The target is a transcriptional regulator from Pseudomonas, possibly a single domain of the full protein. Its site spans helices and loops that present arginines, hydrophobic side chains and exposed backbone.

Target sequence: MNRALQVCGNNQSELARRCGVKQPHVWKWLKAGRVPTERVLAVSRASGGTVLPHELRPDLSDIFPAPLVGIASAA

Starting antibody Fv: VH: EVKLVESGEGLVKPGGSLKLSCAASGFTFSDYWMSWVRQTPEKRLDWVAYINSFGNTIYYADTVKGRFTISRDNARNTLYLQMSSLKSEDTAMYYCTRIDIGPYYLEMDVWGTGTTVTVSS VL: DIVMTQSQKFMSTSVGDRVSVTCKASQNIYDFLAWYQQKSGQSPKVVIYSASYRYSGVPDRFTGSGSGTDFTLTISNVQSEDLAEYFCHQLLGRSWTFGGGTKLEIK

Backbone model:
């Protein structure tokens, strides 16, 4: 979540707009520390794909498996 | 009318430098992520780099990392690509692209006309 | 990097036919895939985004399908103006990659 917010200029309203929700939804997700399952792909898209689905919900690895090493480039 | 126009074409020697520009019009430039994509003489498309709307998230293809710098000037509606340490494999048509991002979409929805970079000894 | 493979380099068809262009990803990319059309002498143009949605102004005869690793662009009732090269493109992660392209020829 924090990286998705960063790519939106640390603006919760901007992230909300790109995700198709209102700013209070984004605030709740930040407080909870996780994104609802049905919103994971939208948040990943709002980050330009730079935040991977498994990074948003690592607890749901069956649905959002961690990628092979080749996807995550070394920082 | 949404439009992207690249400029800065050139013929350079290996090891040389060149700066490309992309002029944007017909849309709010600062709302969009931007990218450079190149098309080789063999017609293969290679993504080069992208930059978010604020300029604080930047990624490069491994083949250009350390040699190319993407940047933008939102006040002038212009995207840039500074290329250095050029190699023959950098020879291509370079396109500026607009990236459209939303809850159900992420794609390069507008492409420029292209500008040619030739690197030859 | 995620490798995008278009196994058919070129395809030949006739007006009115139905043709399918395939694209395979080396890893799960969900629906983070777009299809681009490039006519000779022109810049590429997006036709399908998010694997299956038509971009504005794209005719109904263009259909995208698939998710995960296997994707298909289908053109039904092919028209002469569909003569082009078609590229798939994955947009997942910090490095984006294109398929090698499929050139569609109209007899």
């Amino acid at each position: 979540m924090n990286r998705a917010l960063q790519v939106c200029g640390n603006n919760q309203s901007e992230l909300a707009r790109r995700c198709g929700v209102k700013q209070p939804h984004v605030w709740k997700w930040l407080k909870a520390g996780r994104v609802p399952t049905e919103r994971v792909l939208a948040v990943s898209r709002a980050s330009g794909g730079t935040v991977l689905p498994h990074e948003l919900r690592p607890d749901l690895s069956d649905i959002f498996p961690a990628p092979l090493v080749g996807i995550a480039s070394a920082a | 009318e949404v439009k992207l126009v690249e400029s800065g074409e050139g013929l350079v020697k290996p090891g040389g430098s060149l700066k490309l520009s992309c002029a944007a019009s017909g849309f709010t430039f600062s709302d969009y992520w931007m990218s450079w994509v190149r098309q080789t003489p063999e017609k293969r498309l290679d993504w080069v780099a992208y930059i978010n709307s604020f300029g604080n998230t930047i990624y490069y293809a491994d083949t250009v990392k350390g040699r190319f710098t993407i940047s933008r000037d939102n006040a002038r509606n212009t995207l840039y690509l500074q290329m250095s340490s050029l190699k023959s494999e950098d020879t291509a048509m370079y396109y500026c692209t607009r990236i459209d991002i939303g809850p159900y979409y992420l794609e390069m929805d507008v492409w420029g006309t292209g500008t040619t970079v030739t690197v030859s000894s | 990097d995620i490798v995008m493979t278009q196994s058919q380099k070129f395809m030949s068809t006739s007006v009115g036919d139905r043709v399918s262009v395939t694209c395979k990803a080396s890893q799960n990319i969900y629906d983070f895939l777009a299809w681009y059309q490039q006519k000779s002498g022109q810049s590429p143009k997006v036709v399908i985004y998010s694997a299956s949605y038509r971009y504005s102004g794209v005719p109904d005869r263009f259909t995208g399908s698939g998710s995960g690793t296997d994707f298909t662009l289908t053109i039904s009732n092919v028209q002469s103006e569909d003569l082009a090269e078609y590229f798939c493109h994955q947009l997942l992660g910090r490095s984006w990659t294109f398929g090698g392209g499929t050139k569609l020829e109209i007899k």

All structures are computed, and each effect on binding is a judgment drawn from a prediction model's assessment of the interface, with nothing measured. Numbering is sequential along each chain. Binder residues are marked VH or VL, and all others belong to the target.

## Variant 1: VL F32L and VL L92I

VL F32, which rests on target S44 and R45, becomes leucine, and VL L92, against L52, becomes isoleucine. The pair is predicted to weaken binding. No reliable pose emerges, but since both edits preserve hydrophobicity, shape may matter at one or both positions.

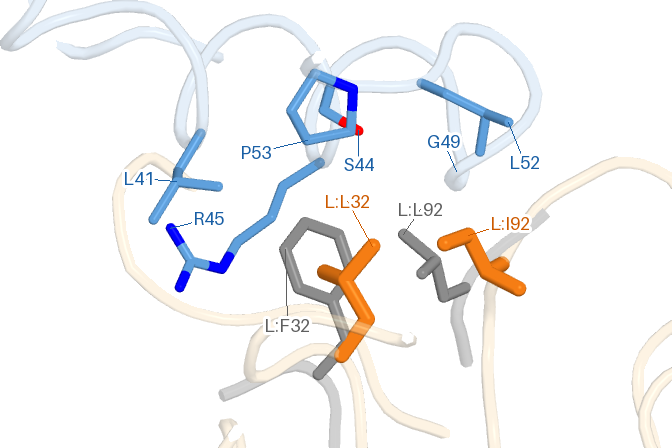
VL F32L and VL L92I near S44, R45 and L52, with old side chains gray, new ones orange and target residues blue. Each close-up shows one of several predicted models, with close polar atoms joined by dashes; a bond that most other predictions lack is treated as absent in the text.

## Variant 2: VH N56K and VL S95G

Lysine replaces VH N56, which hydrogen-bonds to the Q6 backbone, and glycine replaces VL S95, which has no lasting contact. Predicted affinity is about the same, so neither is kept. The Q6 bond disappears, perhaps offset by new contacts from VH I101 to R18 and VL W96 to G48.

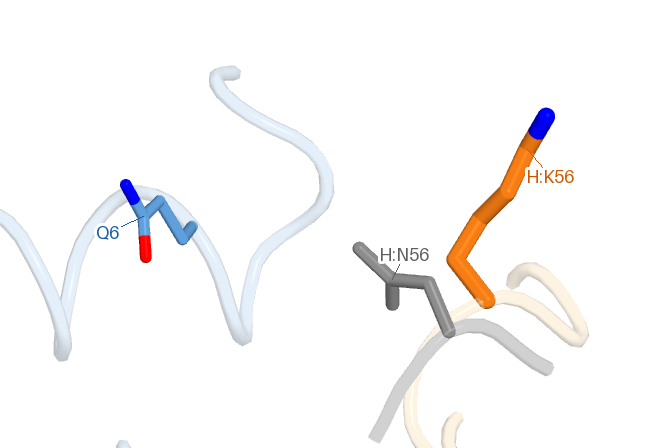
VH N56K beside target Q6.

## Variant 3: VH I101Y and VL Y30I

VH I101 lies against A46, and VL Y30 covers L41, P53 and F64. With tyrosine and isoleucine exchanged, computed binding goes down. The new geometry is uncertain, leaving crowding near A46 and poorer coverage of the hydrophobic patch as possible causes.

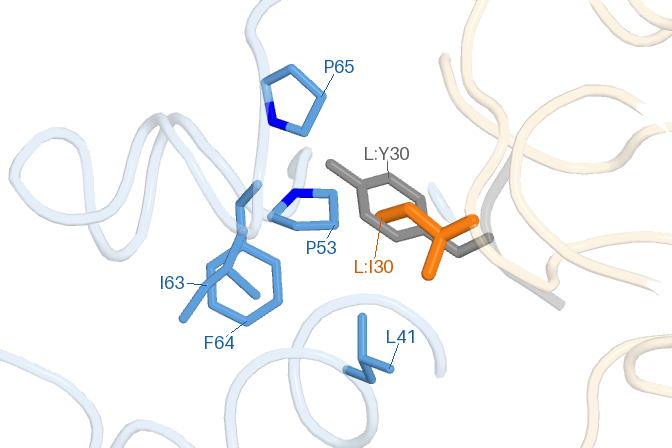
VL Y30I with target L41, P53 and F64.

## Variant 4: VH D31S and VH Y59V

VH D31 makes a backbone hydrogen bond to R18, while VH Y59 bonds to R3 and touches T50. Serine and valine are predicted to be tolerated, though neither is adopted. Serine keeps the backbone bond. Valine loses both tyrosine contacts, suggesting that they contribute little here.

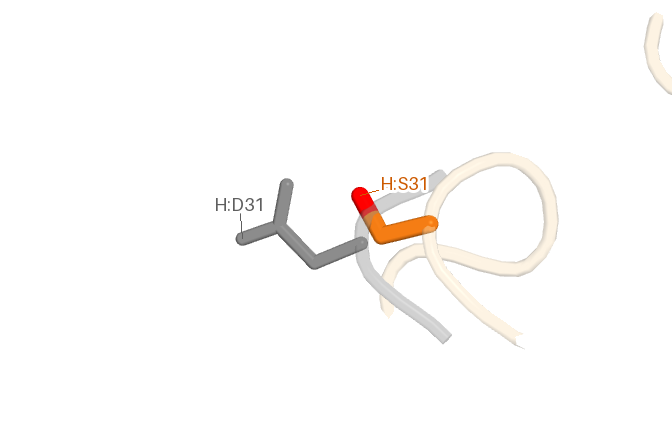
VH D31S in close-up.

## Variant 5: VH L106F

VH L106, which sits against R45 and G48, becomes phenylalanine. This single edit is predicted to be damaging. The complex cannot be placed with confidence, though the larger ring may fit poorly in these surroundings.

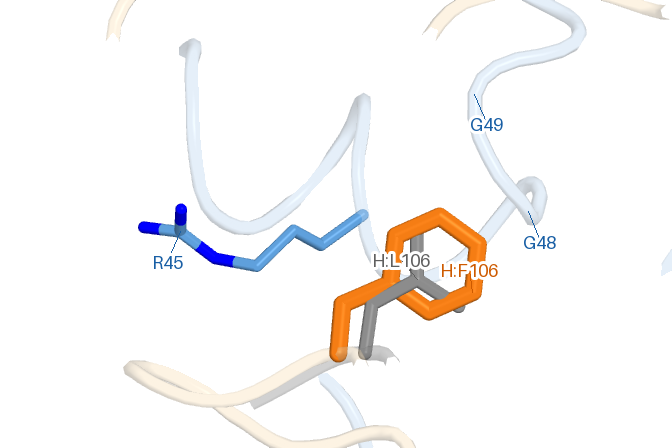
VH L106F with target R45, G48 and G49.

## Variant 6: VH N56D and VH P103R

Aspartate replaces VH N56, the partner of Q6. Arginine replaces VH P103, which touches C19 and G20 and bonds through its backbone to R45. Predicted affinity is lower, and the contacts are unresolved. Losing proline could loosen CDR-H3, and the added positive charge may repel nearby target arginines.

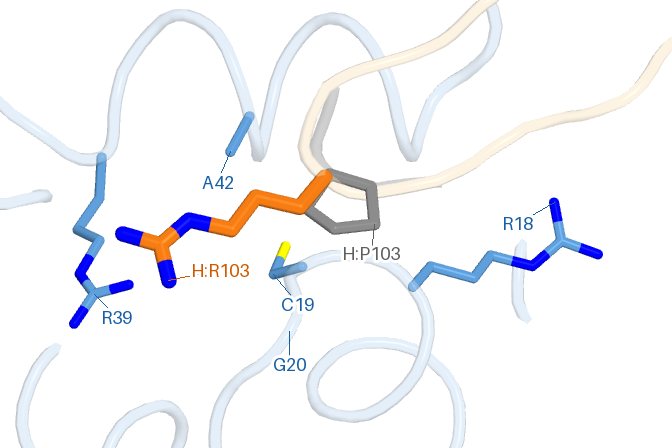
VH P103R near target R18, C19, G20 and R39.

## Variant 7: VL G93F

VL G93 in CDR-L3 shares a backbone hydrogen bond with G49. Phenylalanine leaves computed binding essentially unchanged and is not kept. Its ring meets L52 and P67, which may compensate for the loss of that bond and of the one from VH N56 to Q6.

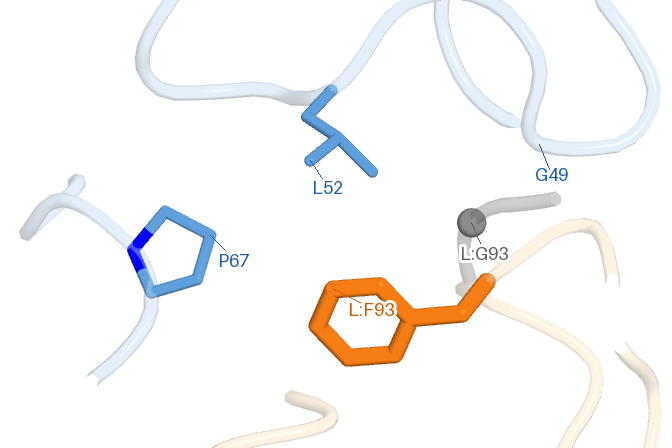
VL G93F with target G49, L52 and P67.

## Variant 8: VH W33T, VH I101Q and VL F32S

Polar residues replace VH W33 (on V7, S47 and G48), VH I101 (on A46) and VL F32 (on S44 and R45). Together they are predicted to destabilize the complex. No dependable pose remains, possibly because so much nonpolar surface goes at once. The starting design is still the running best.

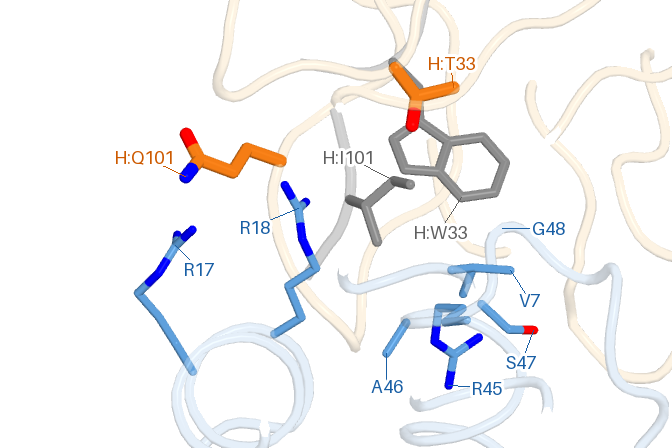
VH W33T and VH I101Q, laid onto the earlier pose, near target V7, A46 and G48.

## Variant 9: VH G55T and VL S95Y

Neither VH G55 nor VL S95 contacts the target consistently. Threonine and tyrosine there are predicted to strengthen binding, and this becomes the running best. The tyrosine only grazes A75, the threonine finds no partner, and VH T57 leaves V7, so the contacts do not explain the gain.

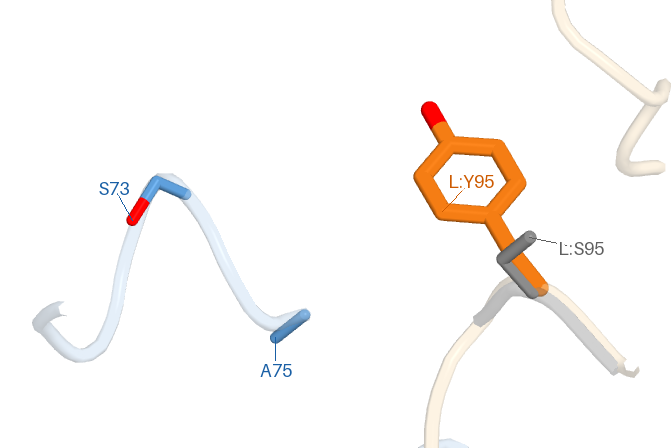
VL S95Y near target S73 and A75.

## Variant 10: VH Y104H, VH L106I and VL G93D

VH Y104 brushes R45, VH L106 lies on R45 and G48, and VL G93 bonds to G49. With histidine, isoleucine and aspartate in their places, computed binding goes down sharply. No clear pose results. Altered branching or a poorly solvated charge near the G48–G49 loop could be responsible.

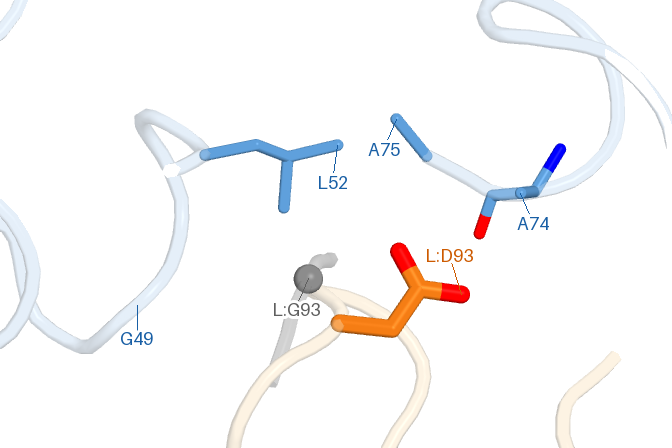
VL G93D, laid onto the earlier pose, near target G49 and L52.

## Variant 11: VL N28V, VL Y30I and VL G93S

VL N28 skims P65, and VL G93 pairs with G49. VL Y30 covers L41, P53, F64 and P65 and bonds to the P65 backbone. The three edits are predicted to weaken binding greatly, leaving the arrangement uncertain. As in variant 3, isoleucine may be a poor substitute for the broad ring.

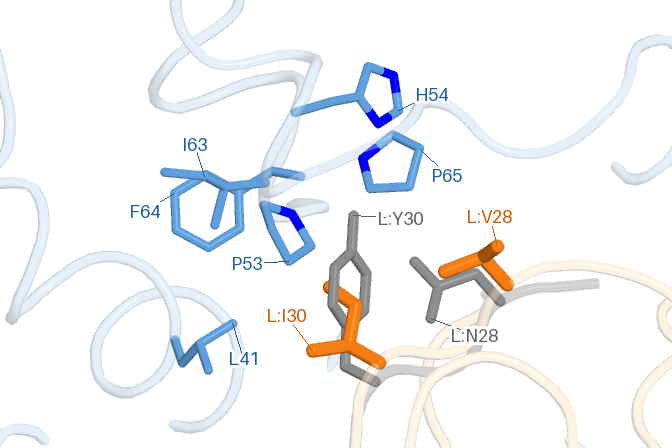
VL Y30I and VL N28V with target L41, P53, F64 and P65.

## Variant 12: VH Y50R and VL R94I

VH Y50, which touches T50, becomes arginine, and VL R94, close to the like-charged R3, becomes isoleucine. The pair is predicted to be advantageous and is carried forward. VH R50 hydrogen-bonds to the G48 backbone, while VL I94 lies along A72 and S73 and pairs backbones with A72. These gains and relief of charge repulsion probably outweigh the contacts lost elsewhere in VH.

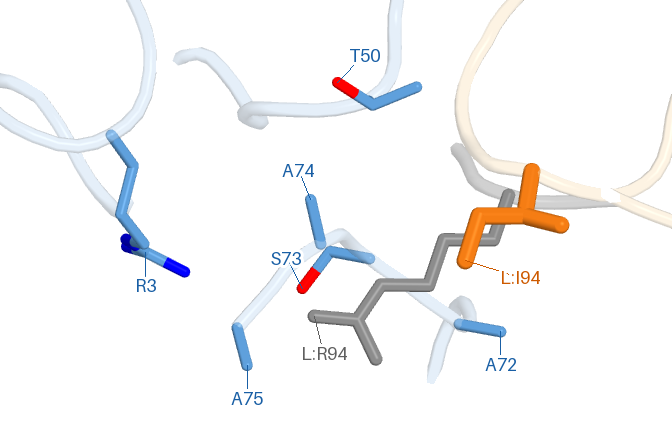
VL R94I with target R3, A72 and S73.

## Variant 13: VH W33D

VH W33 in CDR-H1, now resting on V7 and G48, becomes aspartate. Predicted affinity is higher, and the edit joins the running best. Aspartate only just reaches R18, while VH I101 gains a backbone hydrogen bond to R17. A small acidic residue plausibly suits these arginines and lets CDR-H3 settle differently.

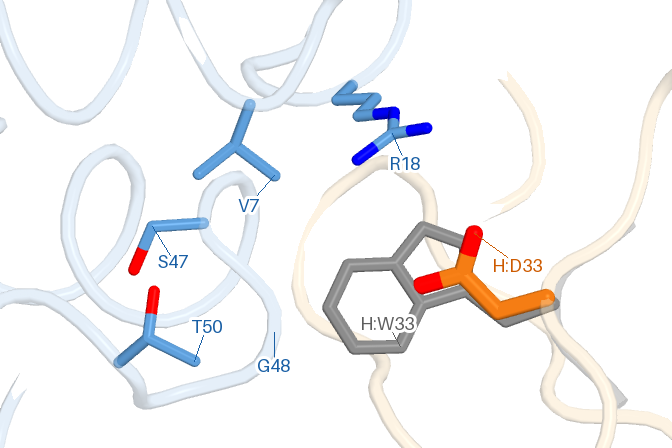
VH W33D with target V7, R18 and G48.

## Variant 14: VH N56D, VH Y105R and VH L106F

VH N56 now lacks a stable partner, VH Y105 lightly touches R17 and R45, and VH L106 meets R45 and G48. Aspartate, arginine and phenylalanine are together predicted to stabilize the complex, and all are kept. VH F106 extends its contact to G49, whereas VH D56 stays free and VH R105 sits near the like charge of R17. The ring offers the clearest explanation, but it was unfavorable alone in variant 5, so any benefit presumably depends on accompanying or earlier edits.

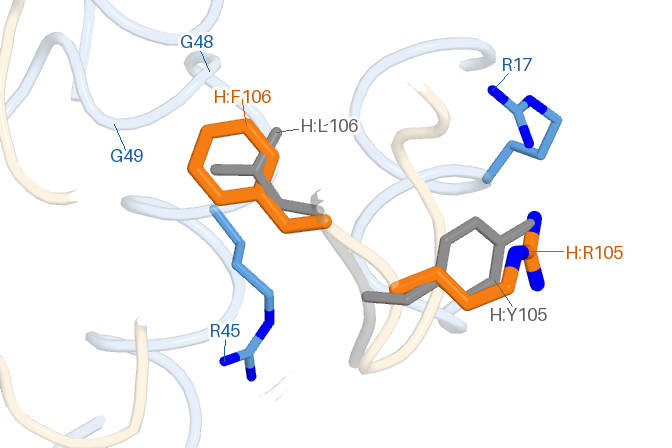
VH L106F and VH Y105R with target R17, R45, G48 and G49.

## Variant 15: VH D33Q, VH Y59I and VL Y30G

VH D33 borders R18, VH Y59 touches T50, and VL Y30 covers its hydrophobic patch. Glutamine, isoleucine and glycine are predicted to be severely damaging. The new contacts cannot be assigned, but removing the entire VL Y30 side chain is a likely cause, perhaps compounded by losing the acidic charge.

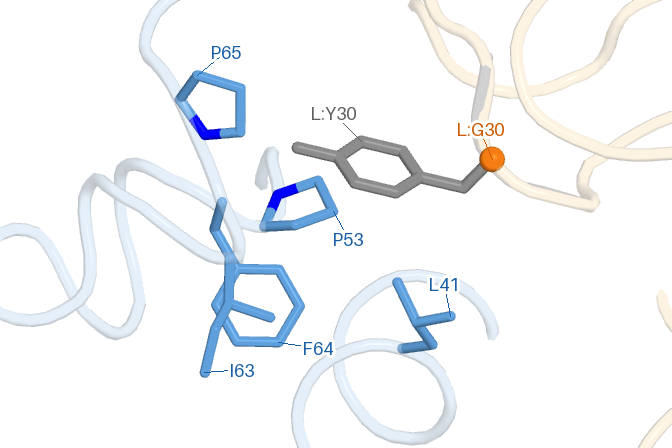
VL Y30G, laid onto the earlier pose, near target L41, P53 and F64.

## Variant 16: VH R50H and VL Y30T

Histidine replaces VH R50, bonded to the G48 backbone, and threonine replaces VL Y30, on L41, P53 and F64. Predicted affinity is far lower. Histidine makes no lasting contact and threonine retains only L41, so both appear too short for their roles.

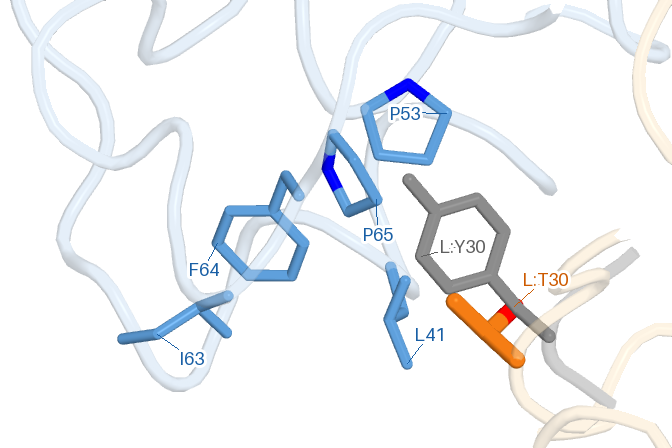
VL Y30T with target L41, P53 and F64.

## Variant 17: VH F54P and VL N28Y

VH F54, against C8 and E14, becomes proline, and VL N28, at the edge of P65, becomes tyrosine. The edits are predicted to be tolerated, and the running best stands. Proline touches C8 and G9, and tyrosine still only skims P65, suggesting latitude at both positions.

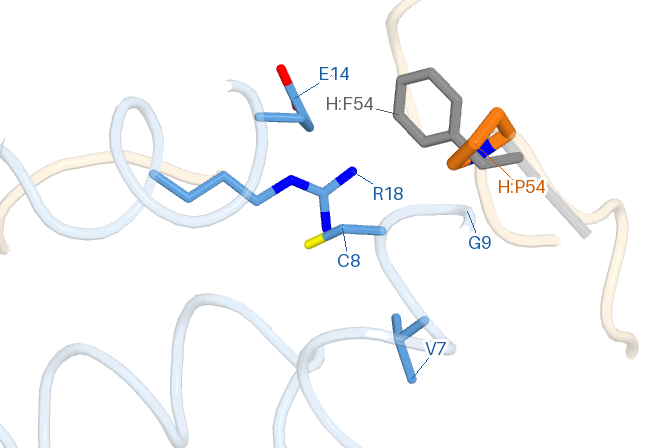
VH F54P with target C8, G9 and E14.

## Variant 18: VH I101L, VL I94R and VL Y95S

VH I101, which touches R18 and A46 and bonds to R17, becomes leucine. VL I94 and VL Y95, both against A72, revert to arginine and serine. Computed binding goes down. Leucine loses only A46, but both VL residues let go of A72, so a looser hold on the target's tail probably contributes.

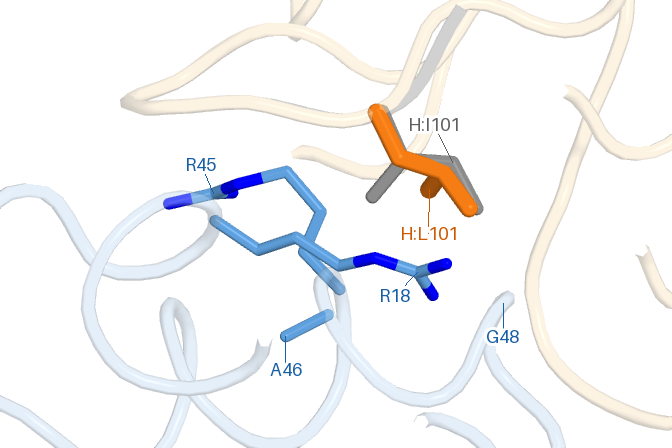
VH I101L with target R18, R45 and A46.

## What the target asks of a binder

The overall best is variant 14, with predicted affinity far higher than at the start. It carries W33D, Y50R, G55T, N56D, Y105R and L106F in VH, and R94I and S95Y in VL.

Final sequence: VH: EVKLVESGEGLVKPGGSLKLSCAASGFTFSDYDMSWVRQTPEKRLDWVARINSFTDTIYYADTVKGRFTISRDNARNTLYLQMSSLKSEDTAMYYCTRIDIGPYRFEMDVWGTGTTVTVSS VL: DIVMTQSQKFMSTSVGDRVSVTCKASQNIYDFLAWYQQKSGQSPKVVIYSASYRYSGVPDRFTGSGSGTDFTLTISNVQSEDLAEYFCHQLLGIYWTFGGGTKLEIK

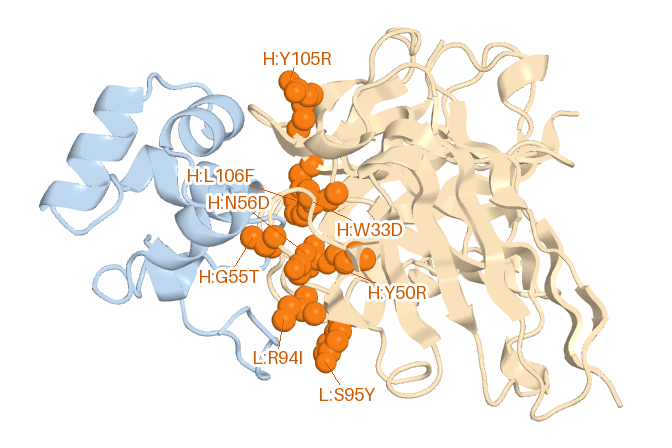
The final complex, with the target pale blue, the binder pale orange and changed side chains as orange spheres.

The predictions favor an aromatic CDR-L1, with VL Y30 over L41, P53 and F64, and VL F32 against L41, S44 and R45, beside a salt bridge from VL D31 to R45. Every variant replacing either ring has lower predicted affinity, although each carries other edits too. Along the target's tail, they favor uncharged packing by VL L92, VL I94 and VL Y95, with VL Q27 bonding to the backbone of L68 and V69.

At the G48–G49 loop, the preferred arrangement combines a long hydrogen-bond donor at VH 50, backbone pairing from VL G93, and leucine or phenylalanine at VH 106 according to context. Near R17 and R18, it places VH I101 against the target and a small acidic residue at VH 33, the only gain isolated by a single edit.

The predictions argue against shrinking the CDR-L1 rings and, less certainly, against arginine at VL 94 or VH 103. Positive charge must be judged by position, since the best design gains arginines at VH 50 and VH 105.